Changes to a minibinder against a Ridgeia piscesae protein

The target is the Galaxin-like repeats domain-containing protein from Ridgeia piscesae.

Target sequence: MSRLQLVLCGLLLIACGSEGWFSDRKECSGTPYNSFTHLCCSDTLHEKTGFNDCCQGELYDKRTAFCWMSYSLMSYTLKCSGKPYHFRKEKCCGGQIMPTYDPSVDCCDGQIIDTSKYVCQKGNVKPL

Starting minibinder: NEDEKYRKAVMKDVRKRAEEYVKKGKELTRKSLMKMLDEAMKKQGKPDKKLREEFDEFVEYIIQSQGNKKKIELKLIKKFLQ

The predicted pose of the binder on its target:
Amino acid sequence: MSRLQLVLCGLLLIACGSEGWFSDRKECSGTPYNSFTHLCCSDTLHEKTGFNDCCQGELYDKRTAFCWMSYSLMSYTLKCSGKPYHFRKEKCCGGQIMPTYDPSVDCCDGQIIDTSKYVCQKGNVKPL
Amino acid sequence: NEDEKYRKAVMKDVRKRAEEYVKKGKELTRKSLMKMLDEAMKKQGKPDKKLREEFDEFVEYIIQSQGNKKKIELKLIKKFLQ
Repeated sequence: MSRLQLVLCGLLLIACGSEGWFSDRKECSGTPYNSFTHLCCSDTLHEKTGFNDCCQGELYDKRTAFCWMSYSLMSYTLKCSGKPYHFRKEKCCGGQIMPTYDPSVDCCDGQIIDTSKYVCQKGNVKPL
Repeated sequence: NEDEKYRKAVMKDVRKRAEEYVKKGKELTRKSLMKMLDEAMKKQGKPDKKLREEFDEFVEYIIQSQGNKKKIELKLIKKFLQ
């Protein structure tokens, strides 16, 4: 796009809105922007950082939260007896943080059990 | 899209049912919320197994965020179900 065309679009905003060569453009509260480099959240334009996103008008960091069902912002960080843990990687079992990815342990009614020896049946620890 | 509209309608209905339930002096629990979801899905036209699983995970998140208390605070439901 030449410098002259950019200047003409800026000076003749309404006329430059004619169809054809602006059809792929996105706008944020009437301000054109490049959706590959920016995002529009609650009528405010933001540069993309690789980890920011918008959840129902709230700008957030994908490293610390997620947009549940595309409309509810939920923090990954929860507390277990005052200690922080990551909901997707850990869980709180009876006041103790345990990993959720480890199949050798499970949480049974607030008790961490060794799954090679026990099973949790309706909240009761039972030997295999 | 139609799936997104359906899911939002179900969540709005569940929030309304939860508000009415507490207004009547009743306690929100995992069991009562899952029943409200099942009723809301039926009202909106069809059961959705994937939505039910996602909602059950949401309820687990809420329970953990309260320190694993079985009574679920209405304010958390109102915060997340819009």

All structures and binding effects described here, however plausible, are computed predictions rather than measurements.

In the first round, R7K+M34L+K70G is predicted to bind worse than the starting design, which remains the reference. Binder Lys7, in helix 1, rests against target Met69 as the arginine did, while positions 34, in helix 2, and 70, in a loop, make no lasting target contact before or after. Elsewhere, contacts form with target Phe66 and Trp68, but binder Leu51 leaves target Met69 and binder Tyr61 loses its hydrogen bond to the target Ser75 backbone. The loss cannot be assigned to any one change.

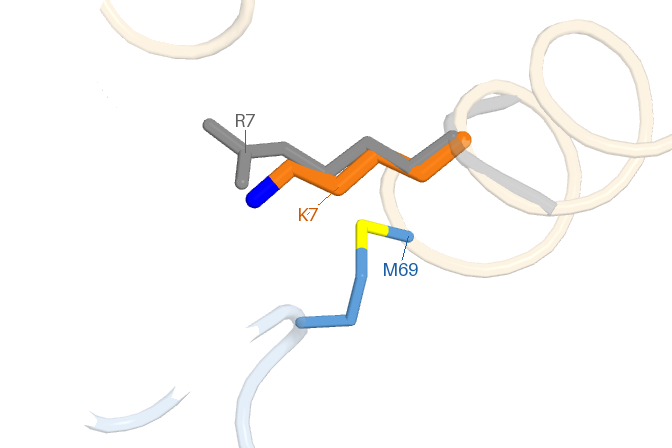
R7K beside target Met69, with the old binder superposed on the new pose, the old side chain gray, the new one orange and target residues blue. Here and below, any dashes link polar atoms that lie close in one sampled model; the text goes by what most predictions agree on, which may be fewer bonds.

With L51F+E57D+K70G, predicted affinity rises, and this design becomes the reference. In binder helix 3, Leu51 touched only target Met69, whereas the broader ring of Phe51 also reaches Trp68. Binder Glu57 merely grazed target Phe87; the shorter Asp57 lies against Phe66 and Tyr76, hydrogen-bonds to Tyr76 and forms a salt bridge with Arg88. Binder Gly70 stays off the interface. Both the added nonpolar surface and the charge pairing could help, though this round does not separate them.

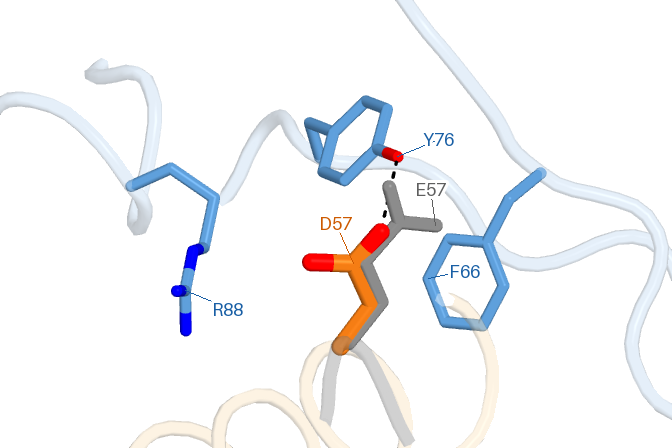
E57D with target Phe66, Tyr76 and Arg88, the old binder superposed on the new pose.

R7H+R30E+E60R leaves predicted affinity about the same and is not kept. Binder His7 only brushes target Met69, like the arginine in the reference. Binder Glu30, in helix 2, removes a positive charge from near target Arg88. In helix 3, binder Arg60 keeps the glutamate's contact with target Phe87 but not with Arg88, and binder Asp56 loses its salt bridge to Arg88. Relief of one repulsion may be offset by these losses.

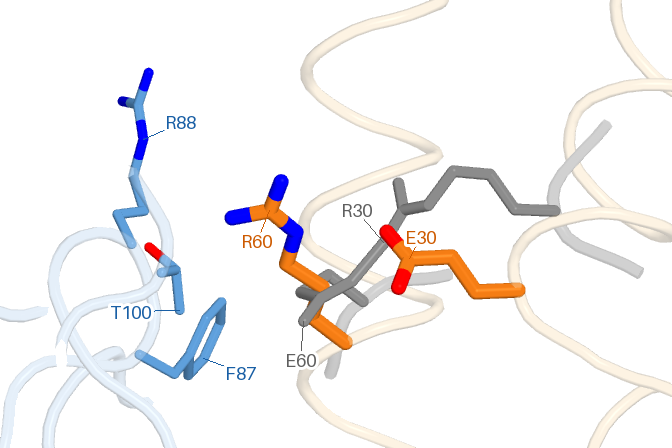
E60R and R30E with target Phe87, Arg88 and Thr100.

The predicted effect of M11I+F58V+Q64M is neutral, so the reference stands. Binder Ile11, in helix 1, covers target Trp68 and Met69 as methionine did. In helix 3, binder Val58 keeps the phenylalanine's contacts with target Trp68 and Met74 and adds Phe66. Binder Met64 still lies on target Phe87 and Lys91 but cannot make the glutamine's hydrogen bonds to Tyr85 and the Phe87 backbone, which therefore seem dispensable in this combination.

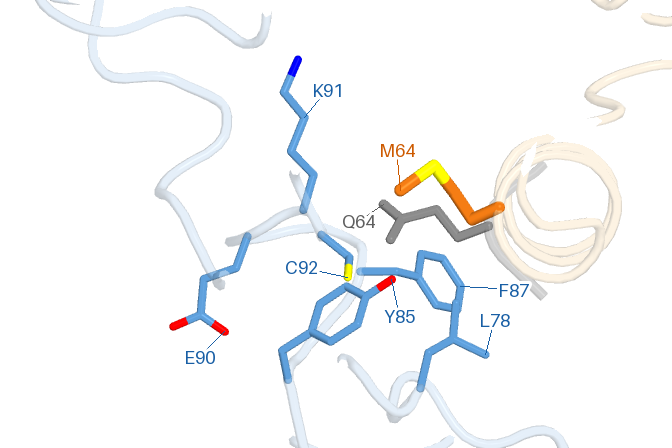
Q64M among target Leu78, Tyr85, Phe87, Glu90, Lys91 and Cys92.

M34R alone outperforms the reference in silico and replaces it. Neither methionine nor arginine at binder position 34 holds a contact with the target, so any effect is presumably indirect. Binder Glu54 gains contact with target Phe66 and a hydrogen bond to the Met69 backbone. Binder Arg30 no longer crowds target Arg88, although binder Asp56 loses its salt bridge there. A small adjustment of the helices could be responsible, but the contacts do not settle the cause.

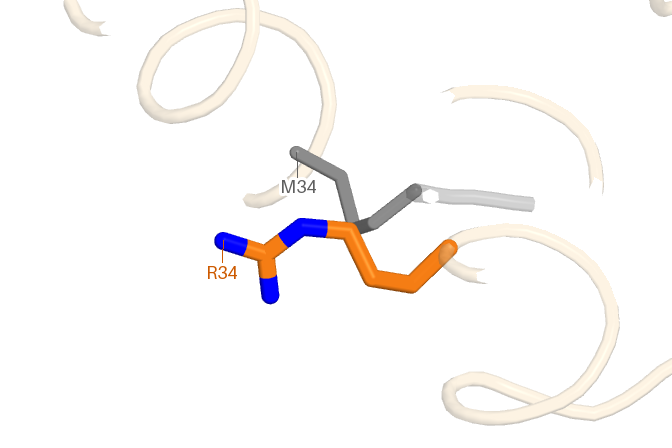
M34R, with no target residue close enough to be drawn.

Predicted affinity falls sharply with E54W+Y61F+S65A, and these helix 3 changes are discarded. In the reference, binder Glu54 lies against target Phe66 and Trp68 and bonds to the Met69 backbone, binder Tyr61 rests on target Met74 and Phe87, and binder Ser65 skims target Leu78. The variant yields no reliable binding arrangement, so its contacts cannot be read. A bulky tryptophan might not fit at position 54, but the hydroxyls removed at 61 and 65 could also matter.

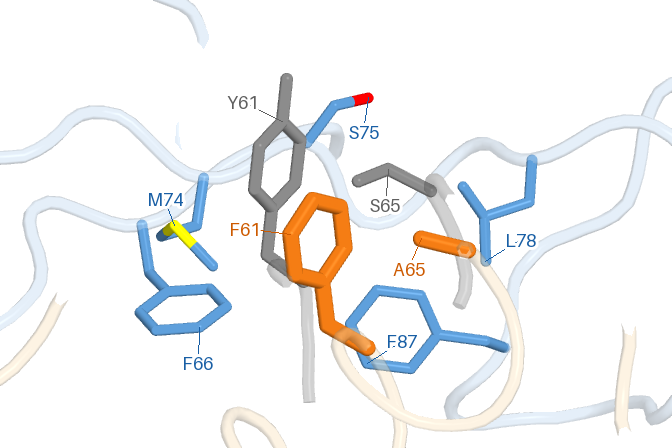
Y61F and S65A with target Phe66, Met74, Ser75, Leu78 and Phe87.

E54N+D57I+F58L is predicted to bind far worse and is also dropped. Binder Asn54 touches target Met69 and makes a backbone hydrogen bond with Trp68, but gives up the glutamate's packing on Phe66 and Trp68. Binder Ile57 sits against target Phe87 and Arg88, without the aspartate's bonds to Tyr76 and Arg88. Binder Leu58 preserves the phenylalanine's contacts, while binder Phe51 and Phe55 come away from target Trp68. Looser packing around that tryptophan and a nonpolar group beside a charged one are both plausible costs.

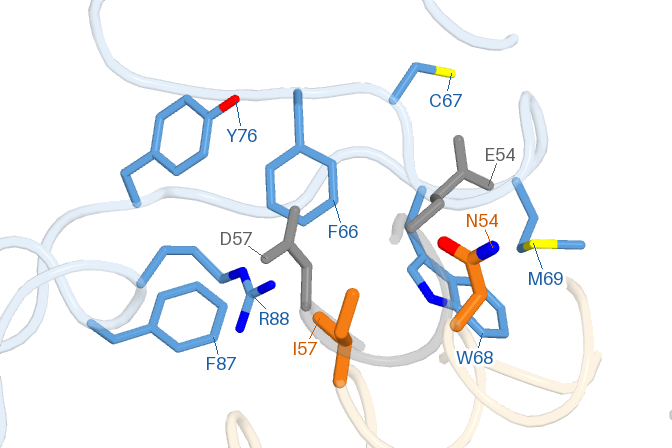
D57I and E54N with target Phe66, Trp68, Met69, Tyr76, Phe87 and Arg88.

D57S by itself has no clear predicted effect, and the reference keeps Asp57. Binder Ser57 still touches target Phe66 and replaces the salt bridge to Arg88 with a hydrogen bond, while losing Tyr76 and Phe87. A negative charge thus appears unnecessary here; a small polar side chain that can engage target Arg88 may suffice.

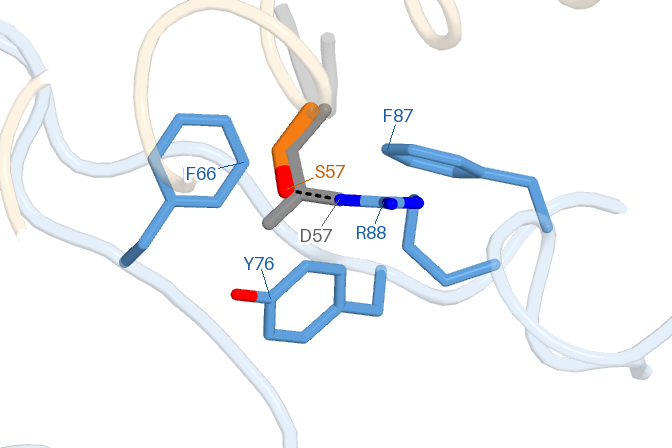
D57S with target Phe66, Tyr76, Phe87 and Arg88.

Tested alone, R7K performs like the reference in silico and is not adopted. Both side chains lie against target Met69, probably through their nonpolar stems. This suggests that the lysine was not by itself responsible for the first round's result.

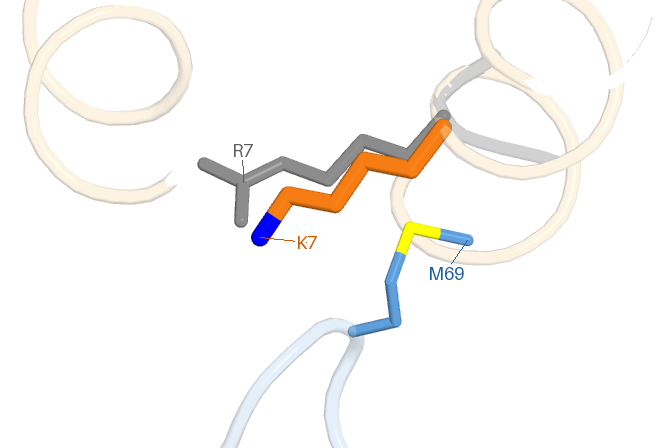
R7K next to target Met69.

The predicted effect of F51R+S65D+F80D is strongly negative, and the reference is retained. Binder Arg51 hardly reaches target Met69 and abandons Trp68. Binder Asp65 brushes target Tyr85 and Cys92 instead of Leu78. In helix 4, binder Phe80 lay on target Met74 and bonded to Trp68 through its backbone, whereas Asp80 only grazes Tyr71. The binder shifts on the target, perhaps because charged groups have replaced aromatic rings facing a largely nonpolar patch.

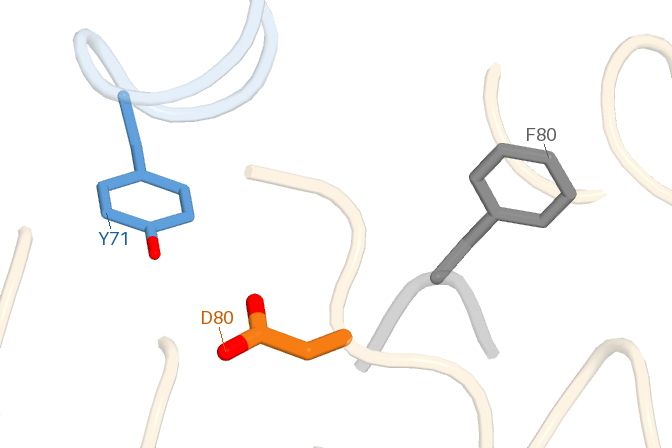
F80D near target Tyr71, with the old binder superposed on the new pose.

For M11A+D56N+F58L, predicted affinity is essentially unchanged, and nothing is carried forward. Binder Ala11 keeps target Met69 but loses Trp68, and binder Leu58 keeps target Trp68 but loses Met74. Binder position 56 has no persistent contact in either form. Binder Leu81 now meets target Trp68, which may compensate for the smaller side chains. The tolerance of Leu58 here points toward positions 54 and 57 as the source of the earlier loss with E54N+D57I+F58L.

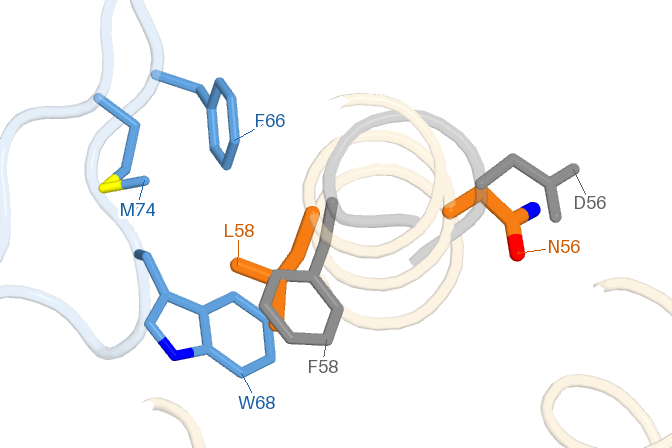
F58L and D56N with target Phe66, Trp68 and Met74.

R7K+F58Q+F80Y is predicted to bind better and becomes the new reference. Binder Lys7 stays on target Met69 and adds a hydrogen bond to Ser70. Binder Gln58 retains target Trp68, and binder Tyr80 retains its backbone bond to that residue, but both release Met74. Elsewhere, binder Leu81 settles on target Trp68, binder Ser65 on target Leu78, and binder Gln64 bonds to the target Phe87 backbone. Since R7K alone was neutral, the gain probably needs at least one of the other changes, which may let the helices seat differently.

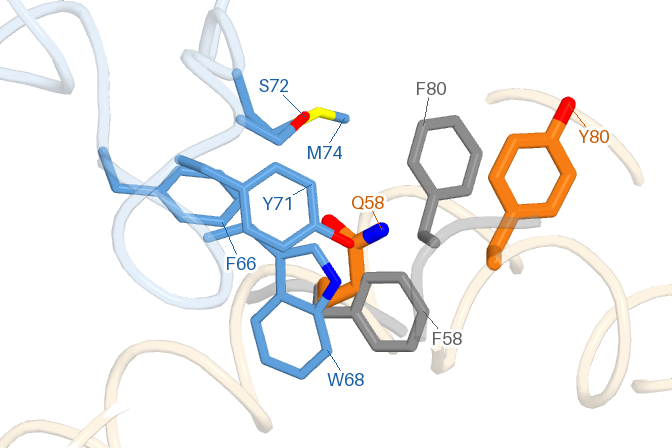
F58Q and F80Y with target Phe66, Trp68, Tyr71, Ser72 and Met74.

Predicted affinity is much lower with E4K+E60G+Q64R, which is rejected. Binder Lys4, in helix 1, loses the glutamate's faint contact with target Ser70. Binder Gly60 has no side chain to cover target Phe87 and Arg88, and glycine tends to destabilize helices. Binder Arg64 adds contact with target Leu78, but loses the glutamine's hydrogen bonds and puts a positive charge beside target Lys91. Methionine lost those same bonds without an evident penalty, so the charge at 64 and the gap at 60 are likelier explanations.

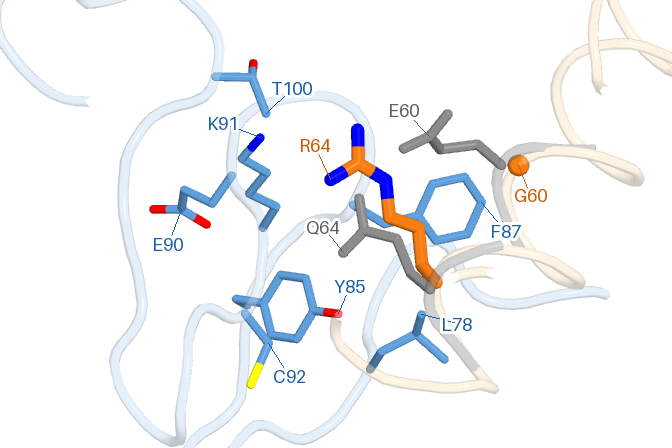
Q64R and E60G with target Leu78, Tyr85, Phe87, Glu90 and Lys91.

Q58L+S65T+Y80K underperforms in silico, leaving the reference in place. Each new binder residue keeps its predecessor's contact: Leu58 with target Trp68, Thr65 with target Leu78, and the Lys80 backbone with target Trp68. However, binder Leu81 and Gln82 both lose target Trp68, and binder Lys7 loses its bond to target Ser70. An aromatic ring at position 80 may help hold the binder's tail in place, though no variant tests this alone.

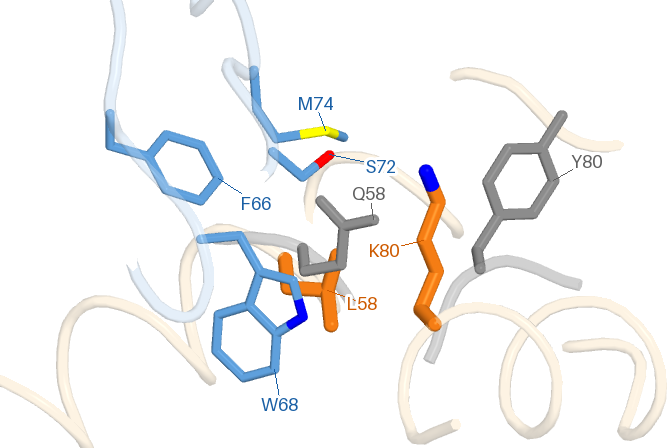
Q58L and Y80K with target Phe66, Trp68, Ser72 and Met74.

Q82N makes little difference to predicted affinity and is not kept. The binder's terminal residue hydrogen-bonds to target Trp68 and Tyr71 through its backbone in both forms, which probably explains why shortening the side chain is tolerated.

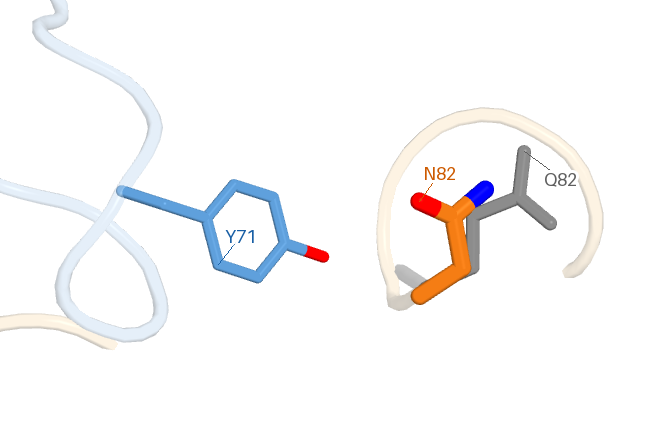
Q82N beside target Tyr71.

With D56S+E60L+Y80L, predicted affinity falls steeply, and the reference again stands. Binder Ser56 loses a marginal contact with target Arg88. Binder Leu60 scarcely touches target Phe87 and leaves Arg88, whereas the glutamate lay against both. Binder Leu80 contacts target Trp68 but lacks the backbone bond, binder Leu81 and Gln82 again lose Trp68, and binder Tyr61 leaves target Met74. Reduced coverage of target Phe87 and a loosened tail could each contribute.

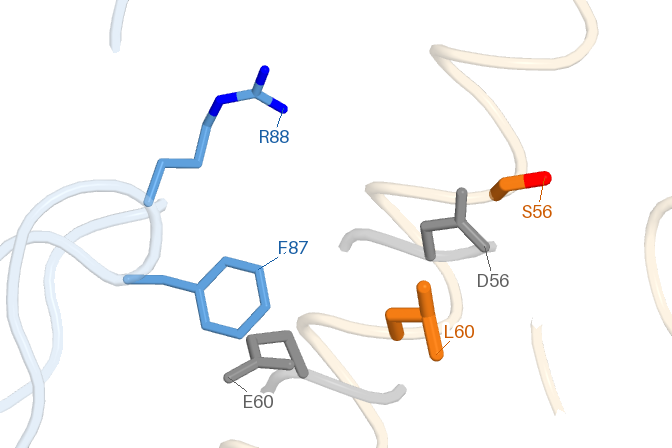
E60L and D56S with target Phe87 and Arg88.

D56N alone is predicted to bind about as well as the reference and is not adopted. Binder Asp56 only skirts target Arg88, and Asn56 makes no lasting contact. The charge seems to matter little, which directs suspicion in the preceding round toward positions 60 and 80.

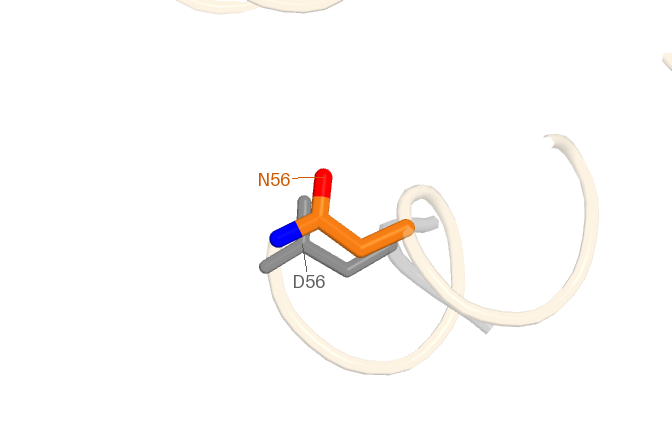
D56N, with no target residue near enough to be shown.

The best design overall carries R7K+M34R+L51F+E57D+F58Q+K70G+F80Y. It has a confidently modelled interface and is predicted to bind far better than the starting design.

Final minibinder: NEDEKYKKAVMKDVRKRAEEYVKKGKELTRKSLRKMLDEAMKKQGKPDKKFREEFDDQVEYIIQSQGNKGKIELKLIKKYLQ

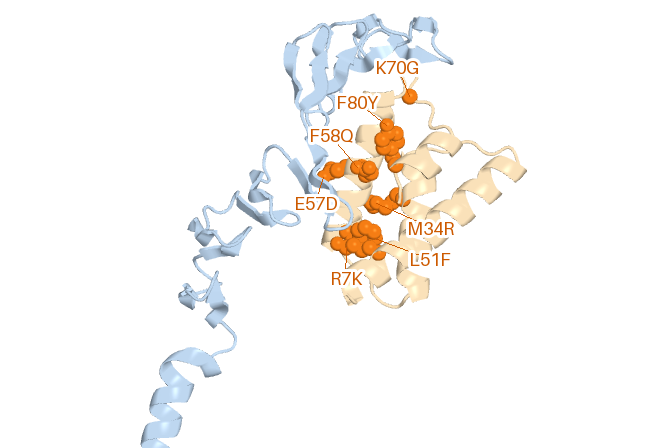
The whole final complex, with the target pale blue, the binder pale orange and the side chains that differ from the start as orange spheres.

The predictions favor a binder that surrounds target Trp68 and Met69, using phenylalanine at 51, supported by Met11, Glu54, Phe55 and Leu81. Binder positions 11 and 58 accept smaller side chains, and 58 can be polar. An aromatic residue at 80 accompanies the best designs, in which the tail's backbone bonds to target Trp68 and Tyr71. Lys7 suits target Met69 and Ser70, while Arg34 appears to help from outside the interface.

Around target Phe87 and Arg88, the predictions favor a small polar residue at binder position 57, a long polar one at 60, tyrosine at 61 and an uncharged glutamine or methionine at 64. They argue for caution with charge at 51, 64 or 80, a nonpolar residue at 57, glycine or leucine at 60, and replacement of Glu54 or Ser65, although each of these warnings rests on changes made in combination.